The binder in this story covers one face of Ribonuclease VapC from Pseudomonadota, a patch built mostly from helices with a short loop alongside. Its middle is greasy, made of alanines and larger hydrophobic side chains, while its edges carry charge of both signs. Every structure and every outcome below was computed, not measured, so read each binding effect as a prediction from a model.

Target: MNGYLLDTNICIAWLKNRSIVAERVIAAGENQVFLCSPVKSELWYGACRSQRVKEHQAALLAFFVSMATLPFDDEAALRCGELRAHLARRGTPIGPYDIQIAAIGLTHGMTVVTNNVAEFSRVPDIRIEDWLIRT

Starting binder: DDDDPRIYFEEPLNLEGTENIIAILGAELIKKEDYVLININLYFFSEDGKLLDVVGFPTLHAKVSPDISEKELKKILKKAFEEAKEIIQNN

The predicted pose of the binder on its target:
Amino acid sequence: MNGYLLDTNICIAWLKNRSIVAERVIAAGENQVFLCSPVKSELWYGACRSQRVKEHQAALLAFFVSMATLPFDDEAALRCGELRAHLARRGTPIGPYDIQIAAIGLTHGMTVVTNNVAEFSRVPDIRIEDWLIRT
Amino acid sequence: DDDDPRIYFEEPLNLEGTENIIAILGAELIKKEDYVLININLYFFSEDGKLLDVVGFPTLHAKVSPDISEKELKKILKKAFEEAKEIIQNN
Repeated sequence: MNGYLLDTNICIAWLKNRSIVAERVIAAGENQVFLCSPVKSELWYGACRSQRVKEHQAALLAFFVSMATLPFDDEAALRCGELRAHLARRGTPIGPYDIQIAAIGLTHGMTVVTNNVAEFSRVPDIRIEDWLIRT
Repeated sequence: DDDDPRIYFEEPLNLEGTENIIAILGAELIKKEDYVLININLYFFSEDGKLLDVVGFPTLHAKVSPDISEKELKKILKKAFEEAKEIIQNN
């Protein structure tokens, strides 16, 4: 088990203190949970658009320093290109940020945590968990 | 279950741009089978009590015994609220 990579929606739910996400983080171990740079970009965009920009940005910066961040580096970028071509040939594209998240997850052998199971399931060899459903 | 959480509010904060808005820290207590989860939020209410926005601080969460004393609980909440204020003021 190489850890858990959170997608943007799971991070938003956790930032809104949805208890089910916090429970799953505690169960997985807080040092086993990762962010990636595409997710940070989407979260920062959300804060920049909010009514209380400074307060949301402050909470996000504290959130960002609490976890390791995996970059969308050259290895992930090449994998992302291969995945995109594969999904295009099958007529099953996924969102541009989602495919970057998937590529990073595969590069590091991580389980991608998302509530968008249908979309991410299109990616070959990916491991997925949905932390917004109770088990 | 966490469908009906209890919220302990601190006193309202005086933040920039909060005229006619109540900005207040709160601790949401969510009872689980073997523990209570404490979540720290900054809430923004309109003058008539409508919730306008919430800023969560998940790194300040705490997991406590269901049997925690009121004295120990207040101590934990006071510390968490002070940490949340530092985050807000230092950014």

On the target, W14, L15, A58, A59, A62 and F63 form the greasy part. E23 and E30 supply negative charge on one side, and R52, K54, E55 and H56 make a mixed, polar stretch on the other. The binder, a small protein of 91 residues, met this surface with its strands, several loops and the end of a helix. Mutations were tried in rounds, each made on the best design so far, which I'll call the reference.

### Round 1: E16N + E28L + F44L + N91Q

Predicted binding after E16N + E28L + F44L + N91Q was far worse than that of the reference, which stayed in place. In the reference, the binder's loop residue E16 formed a salt bridge with target K54 and a backbone hydrogen bond to R52. F44, on strand 3, packed against R52 and E55, N91 lay against A58 at the chain's end, and E28 only grazed N17. The model could not place the variant reliably, so its new contacts are unknown. Losing E16's charge and F44's aromatic ring may both have hurt, but four mutations made together can't be told apart.

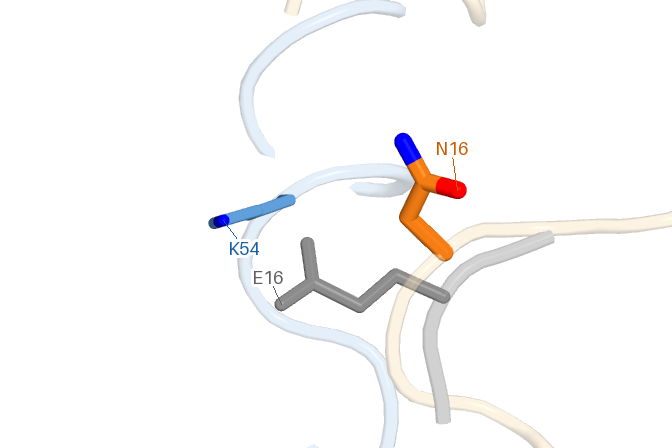
Close-up of E16N laid onto the earlier design's pose, with the old side chain in gray, the new one in orange and target residue K54 in blue. Dashes in these pictures mark polar contacts in a single prediction; the description keeps to bonds found in a majority of the models.

### Round 2: I87K

With I87K made, the binder was predicted to grip the target more loosely than the reference did, so the mutation was dropped. I87 sits on the binder's helix and packed against target A58 and A62, two small hydrophobic residues. No trustworthy pose came out for K87. The likely reason is simple: lysine puts a positive charge where a greasy side chain had been resting on alanines.

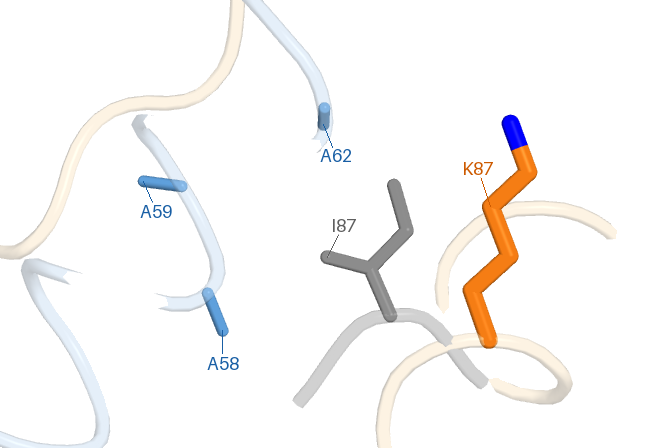
Close-up of I87K, with target residues A58, A59 and A62.

### Round 3: L15M + V54I + F57W + P58A

Against the target, the L15M + V54I + F57W + P58A variant was predicted to perform worse than the reference, which was kept. Before the change, the binder's L15 packed on E55, F57 on A59, and P58 on W14, L15 and F63 of the target, while V54 hardly met H56. The new arrangement was too uncertain to read. One plausible factor is P58A, since alanine offers less surface to that greasy cluster, though the round doesn't isolate it.

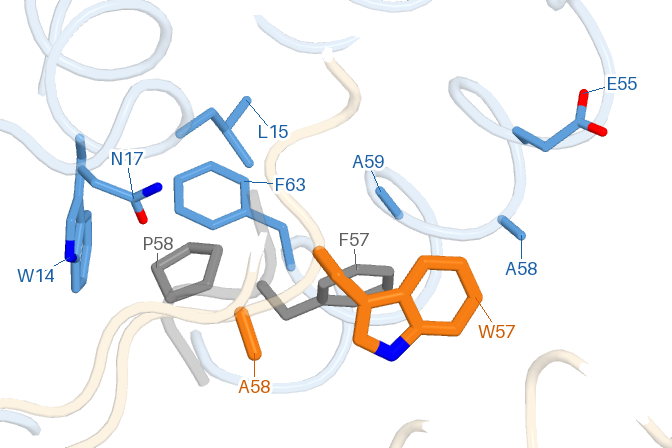
Close-up of P58A and F57W, with target residues W14, L15, N17, E55, A58, A59 and F63.

### Round 4: I30T + N39H + V54Y + I87V

Predicted binding after I30T + N39H + V54Y + I87V was on par with that of the reference, and the reference stayed. This time the pose was readable. T30 merely brushed target S19, where I30 had packed. H39 still packed on N17 but lost the side chain's hydrogen bond to that residue's backbone. V87 kept A62 and gave up A58. On the other side of the ledger, Y54 packed on target K16 and hydrogen-bonded with it, and the binder's D53 formed a salt bridge with the same lysine. The gains may have roughly offset the losses.

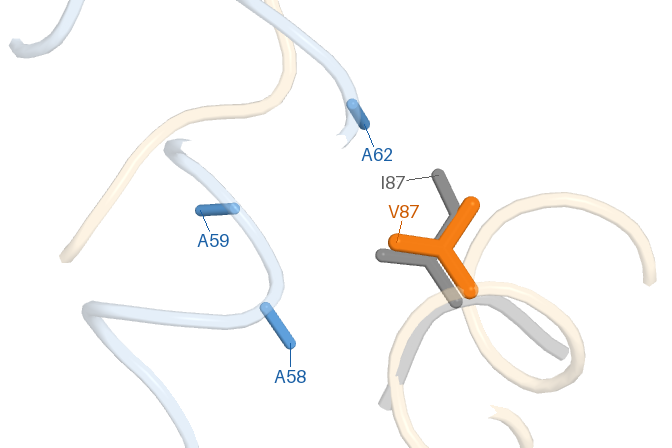
Close-up of I87V, with target residues A58, A59 and A62.

### Round 5: N91H

Once N91H was made, the binder was expected to hold the target far more loosely than the reference did, and the mutation was not kept. N91 is the binder's last residue, in a loop, where it packed on target A58. H91 gave no dependable pose. A single change this costly suggests that the bulkier ring was hard to fit at this spot, though without a clear pose that is only a guess.

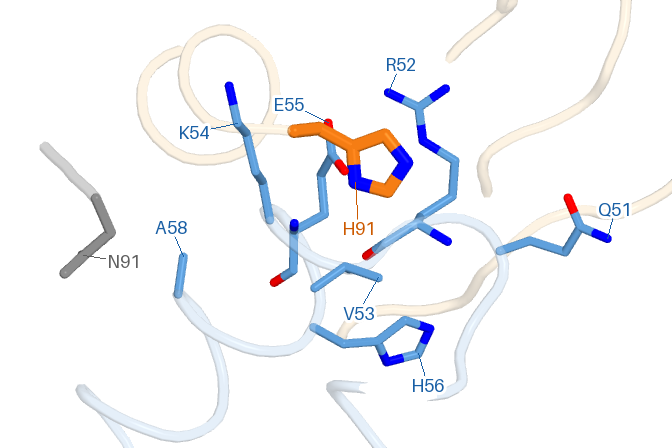
Close-up of N91H laid onto the earlier design's pose, with target residues Q51, R52, V53, K54, E55, H56 and A58.

### Round 6: K32Y

Against the target, the K32Y variant was predicted to perform far worse than the reference, which again stayed. K32, in a binder loop, packed on target E23 and formed a salt bridge with it, despite having the like-charged R134 nearby. Tyrosine carries no positive charge to pair with E23, which probably explains much of the loss. The model was not sure where the variant sat, so nothing can be said of what Y32 touched.

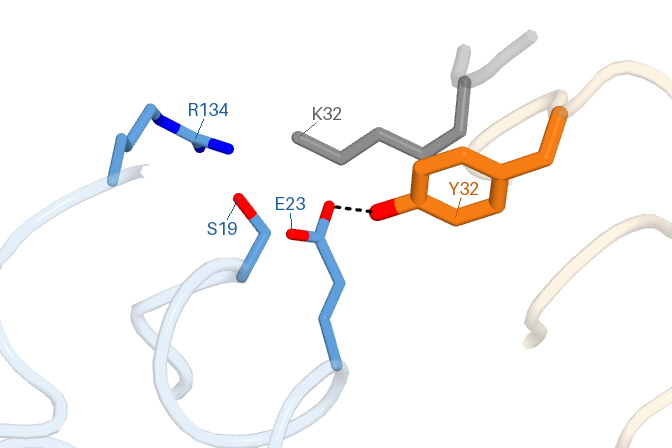
Close-up of K32Y, with target residues S19, E23 and R134.

### Round 7: V54T

Predicted binding after V54T was better than that of the reference, so T54 was carried forward. Position 54 is on strand 4 of the binder, at the margin of the interface. Valine had only skimmed target H56, and threonine did the same. The two side chains are similar in size, and threonine adds a hydroxyl group, but the contacts don't show why that helped.

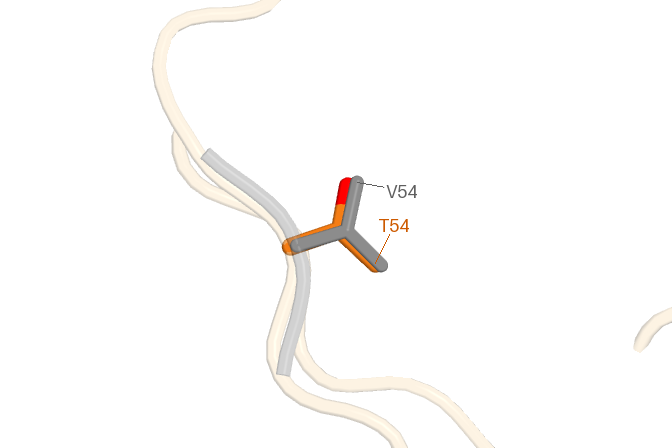
Close-up of V54T, with no target residue close enough to be drawn.

### Round 8: F44H

With F44H made, the binder was modelled as gripping the target far more loosely than the reference did, and F44 was retained. The phenylalanine packed on R52 and E55 of the target. No clear pose emerged for H44. Histidine is also aromatic, but it is smaller and more polar, so it was probably a poorer packing partner here.

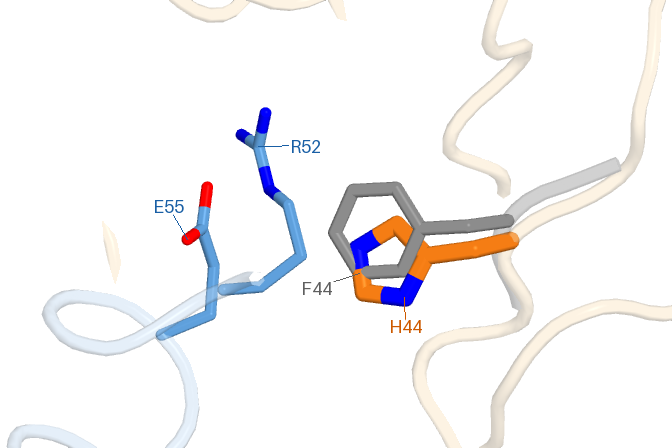
Close-up of F44H, with target residues R52 and E55.

### Round 9: V55N

Against the target, the V55N variant was predicted to perform far worse than the reference, so V55 remained. This strand 4 residue of the binder packed on target E55 and H56. Asparagine swaps a hydrophobic side chain for a polar amide, which likely weakened that packing. The variant's own contacts could not be determined with confidence.

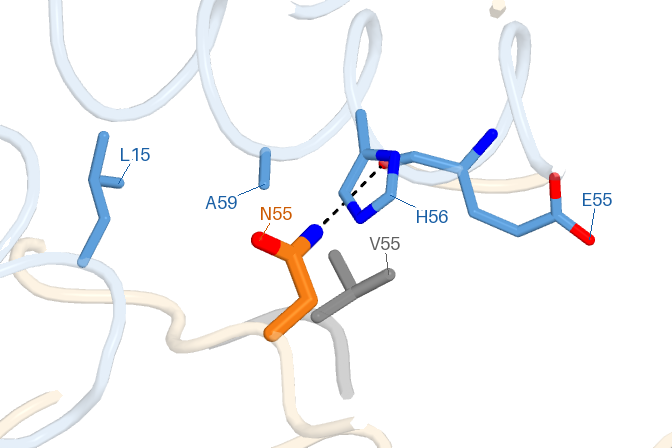
Close-up of V55N, with target residues L15, E55, H56 and A59.

### Round 10: K32R + I40V + H61F + N91A

Predicted binding after K32R + I40V + H61F + N91A was far better than that of the reference, and all four mutations were carried forward. R32 kept the salt bridge with target E23, and A91 still packed on A58. V40, like I40, scarcely met N17. The clearest change was on strand 5: H61 had only skirted I26 and E30, whereas F61 packed on I26. Elsewhere, the binder's D53 gained a hydrogen bond to the backbone of R52, while P58 lost its packing on W14. Hydrophobic F61 meeting hydrophobic I26 is a sensible contributor, but the four were never separated.

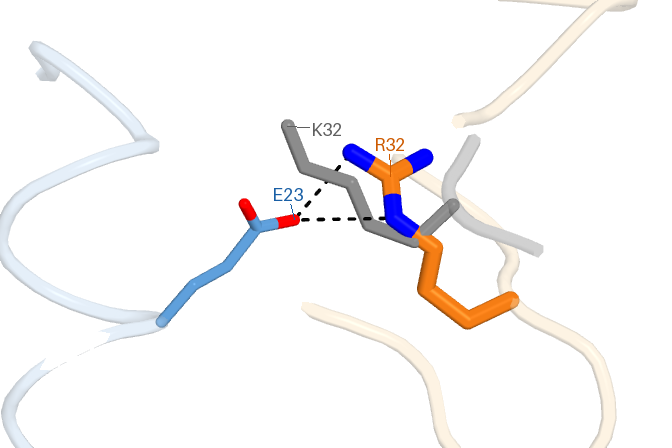
Close-up of K32R, with the old binder laid onto the new pose and target residue E23 shown.

### Round 11: G17N + N39L + F57H + F61W

Once G17N + N39L + F57H + F61W were made, the binder was predicted to grip the target far more loosely than the reference did, and none was kept. The binder's G17 had made a backbone hydrogen bond to R52, N39 had packed on target N17, F57 on A59 and F61 on I26. The variant's placement was unclear. Putting a more polar histidine in place of F57 beside an alanine may have been one cost, but the blame can't be assigned.

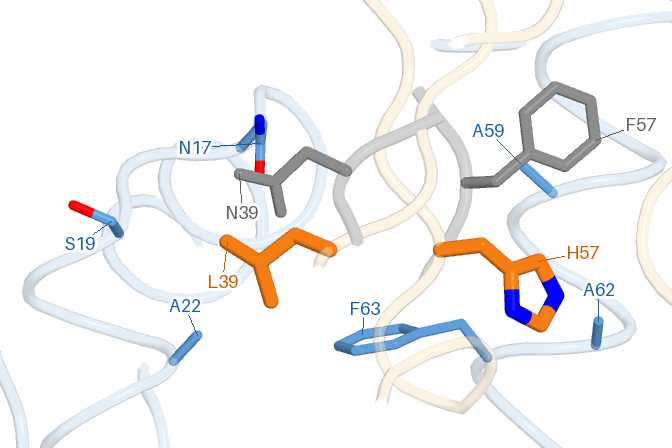
Close-up of N39L and F57H, with target residues N17, S19, A22, A59, A62 and F63.

### Round 12: Y43K

Against the target, the Y43K variant was predicted to perform better than the reference, and K43 was carried forward. Neither Y43 nor K43, on strand 3, had a steady contact with the target. Other parts of the binder shifted: F57 gained a backbone hydrogen bond to target N17, T59 gained one to W14, and P58 packed on W14 again. In return, N41 lost its hydrogen bond to N17, and I87 no longer packed on A62. How a change at position 43 led to this isn't visible in the contacts.

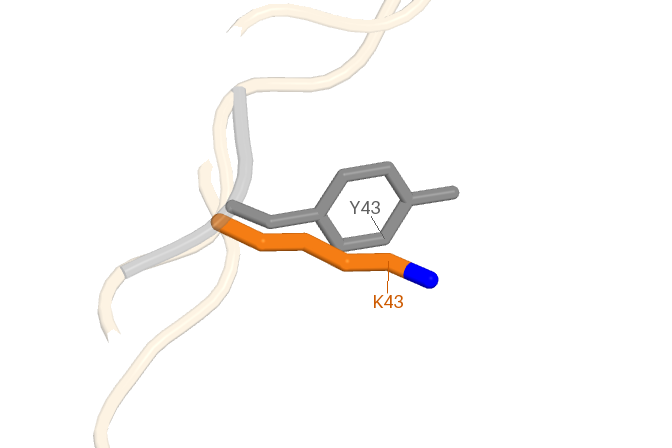
Close-up of Y43K, with no target residue close enough to be drawn.

### Round 13: F44L

Predicted binding after F44L was worse than that of the reference, so F44 stayed. This was the leucine from the first round, now on its own. L44 still packed on R52 but lost E55, and the neighboring D53 lost both its packing on R52 and its hydrogen bond to that residue's backbone. Leucine is hydrophobic but lacks the aromatic ring, which may be why it covered less of the target.

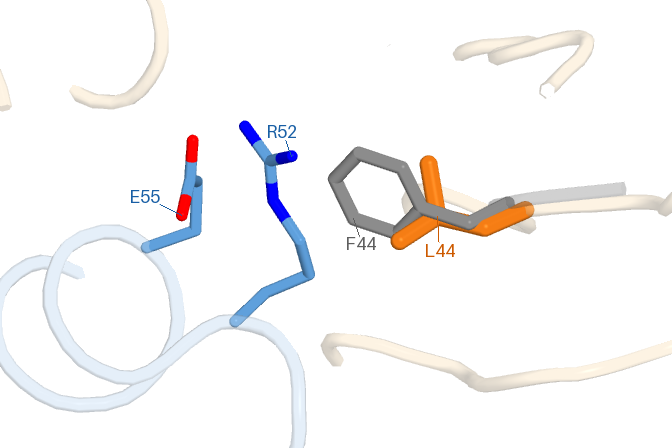
Close-up of F44L, with target residues R52 and E55.

### Round 14: F44H

With F44H made again, now on the improved reference, the binder was expected to hold the target far more loosely than that reference did. The mutation was dropped a second time. The pose was clearer now: H44 packed on R52 but not on E55. The binder's Y35 no longer packed on E23, and D53 lost its hydrogen bond to the R52 backbone and its packing on H56. Histidine's smaller, more polar ring again looks like the likely problem.

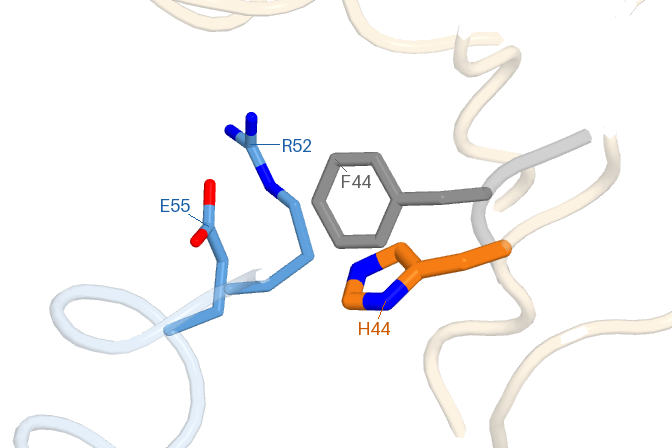
Close-up of F44H in the later reference, with target residues R52 and E55.

### Round 15: D53M

Against the target, the D53M variant was predicted to perform far worse than the reference, which was kept. On strand 4, the side chain of D53 hydrogen-bonded to the backbone of target R52 and to H56, and packed on both. Methionine is uncharged and can't replace those hydrogen bonds, the probable cause of the drop. Its actual position was not predicted with confidence.

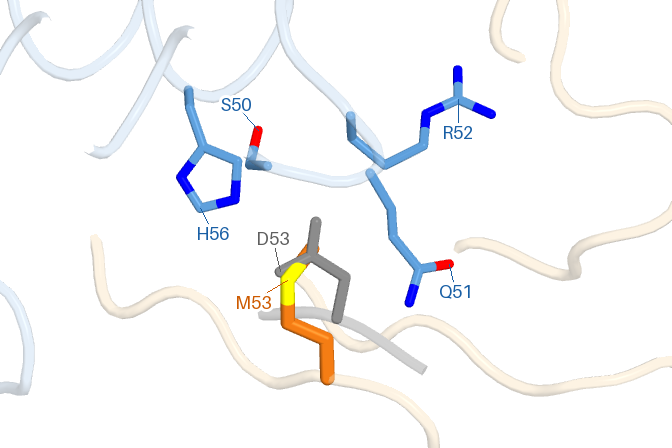
Close-up of D53M laid onto the earlier design's pose, with target residues S50, Q51, R52 and H56.

### Round 16: D53P

Predicted binding after D53P was far worse than that of the reference, so D53 was retained. P53 kept no lasting contact with the target, and the links to R52 and H56 were gone. As with methionine, proline's nonpolar side chain can't make the hydrogen bonds that aspartate made.

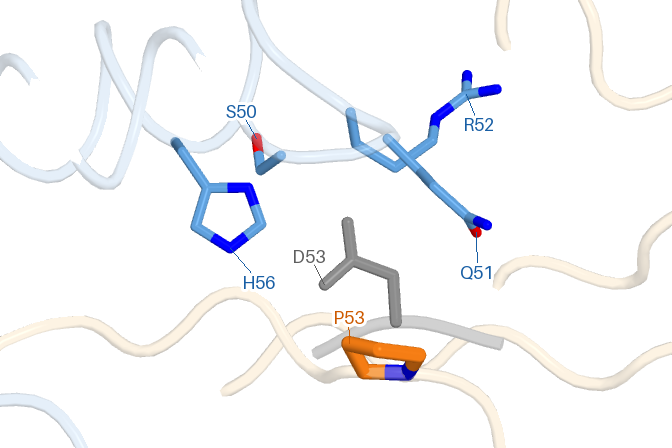
Close-up of D53P, with target residues S50, Q51, R52 and H56.

### Round 17: T18D

Once T18D was made, the binder was predicted to grip the target about as tightly as the reference did, and T18 was kept. In its loop, T18 had only a glancing contact with R52. D18 had none that lasted, so its negative charge found no firm partner. The neighboring G17 lost its backbone hydrogen bond to R52, while L15 of the binder gained packing on E55, a trade that may have come out even.

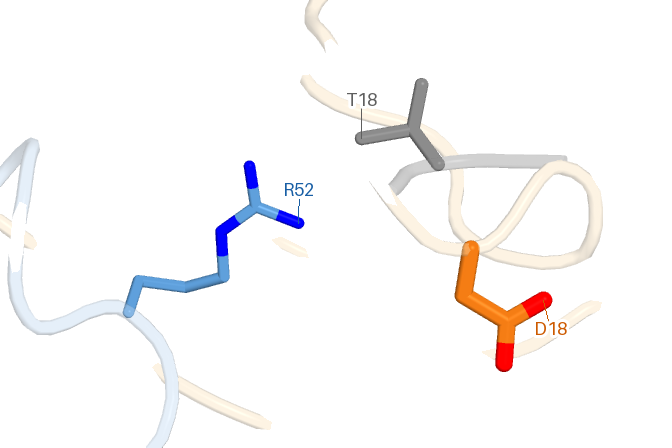
Close-up of T18D, with target residue R52.

### Round 18: E16Q

Against the target, the E16Q variant was predicted to perform on par with the reference, which was left unchanged. By this stage, E16 no longer had its salt bridge with K54, only a backbone hydrogen bond to R52. Q16 kept that bond. Since the backbone makes it, a side chain without the charge could plausibly serve as well.

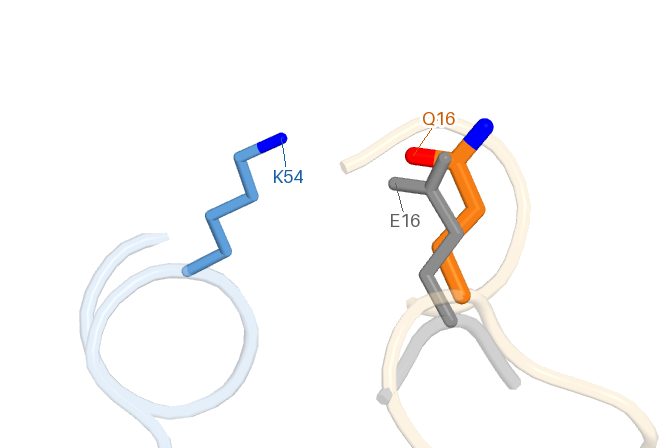
Close-up of E16Q, with target residue K54.

### The final design

The best design was the reference from round 12, which combines V54T, K32R, I40V, H61F, N91A and Y43K. Its predicted binding was far better than that of the starting binder, and its modelled interface was confident.

Final binder: DDDDPRIYFEEPLNLEGTENIIAILGAELIKREDYVLINVNLKFFSEDGKLLDTVGFPTLFAKVSPDISEKELKKILKKAFEEAKEIIQNA

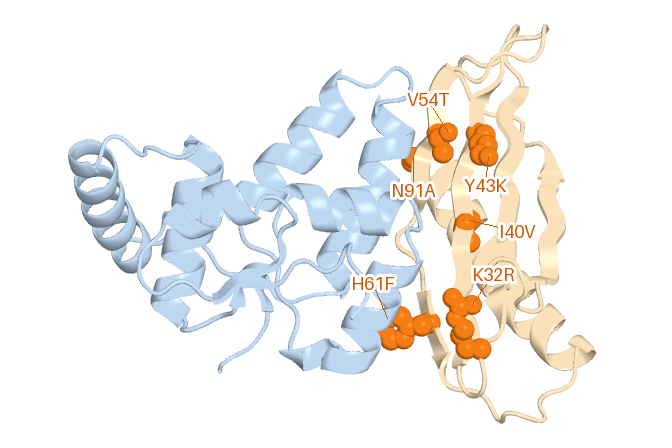
The whole final complex, with the target in pale blue, the binder in pale orange and the side chains that differ from the start as orange spheres.

### What this target wants from a binder

The predictions favor a binder that matches each part of the surface in kind. Beside R52 and E55, position 44 wants phenylalanine: leucine alone was worse, and histidine was far worse both times. Position 53 wants aspartate, whose side chain bonds to the R52 backbone and to H56; methionine and proline were each far worse. Next to it, position 55 favors a hydrophobic valine over polar asparagine.

Across from E23, position 32 calls for positive charge. Tyrosine was far worse, while arginine kept the salt bridge, though it was tested only in company. Over the alanines, position 87 should stay hydrophobic and avoid lysine. At position 91, histidine was far worse, and alanine sat comfortably within a much improved group, which hints that small is better.

Other lessons are softer. Phenylalanine at 61 suits I26 and its surroundings, but it arrived with three other mutations. F57 and P58 cover the greasy center in the final model, and changes there appeared only in losing groups, so keeping them is the cautious choice. At the loop positions 16 and 18, single changes to glutamine and aspartate made little difference. Positions 43 and 54 improved with lysine and threonine for reasons the contacts don't reveal, a reminder that residues at or beyond the edge of an interface can still matter.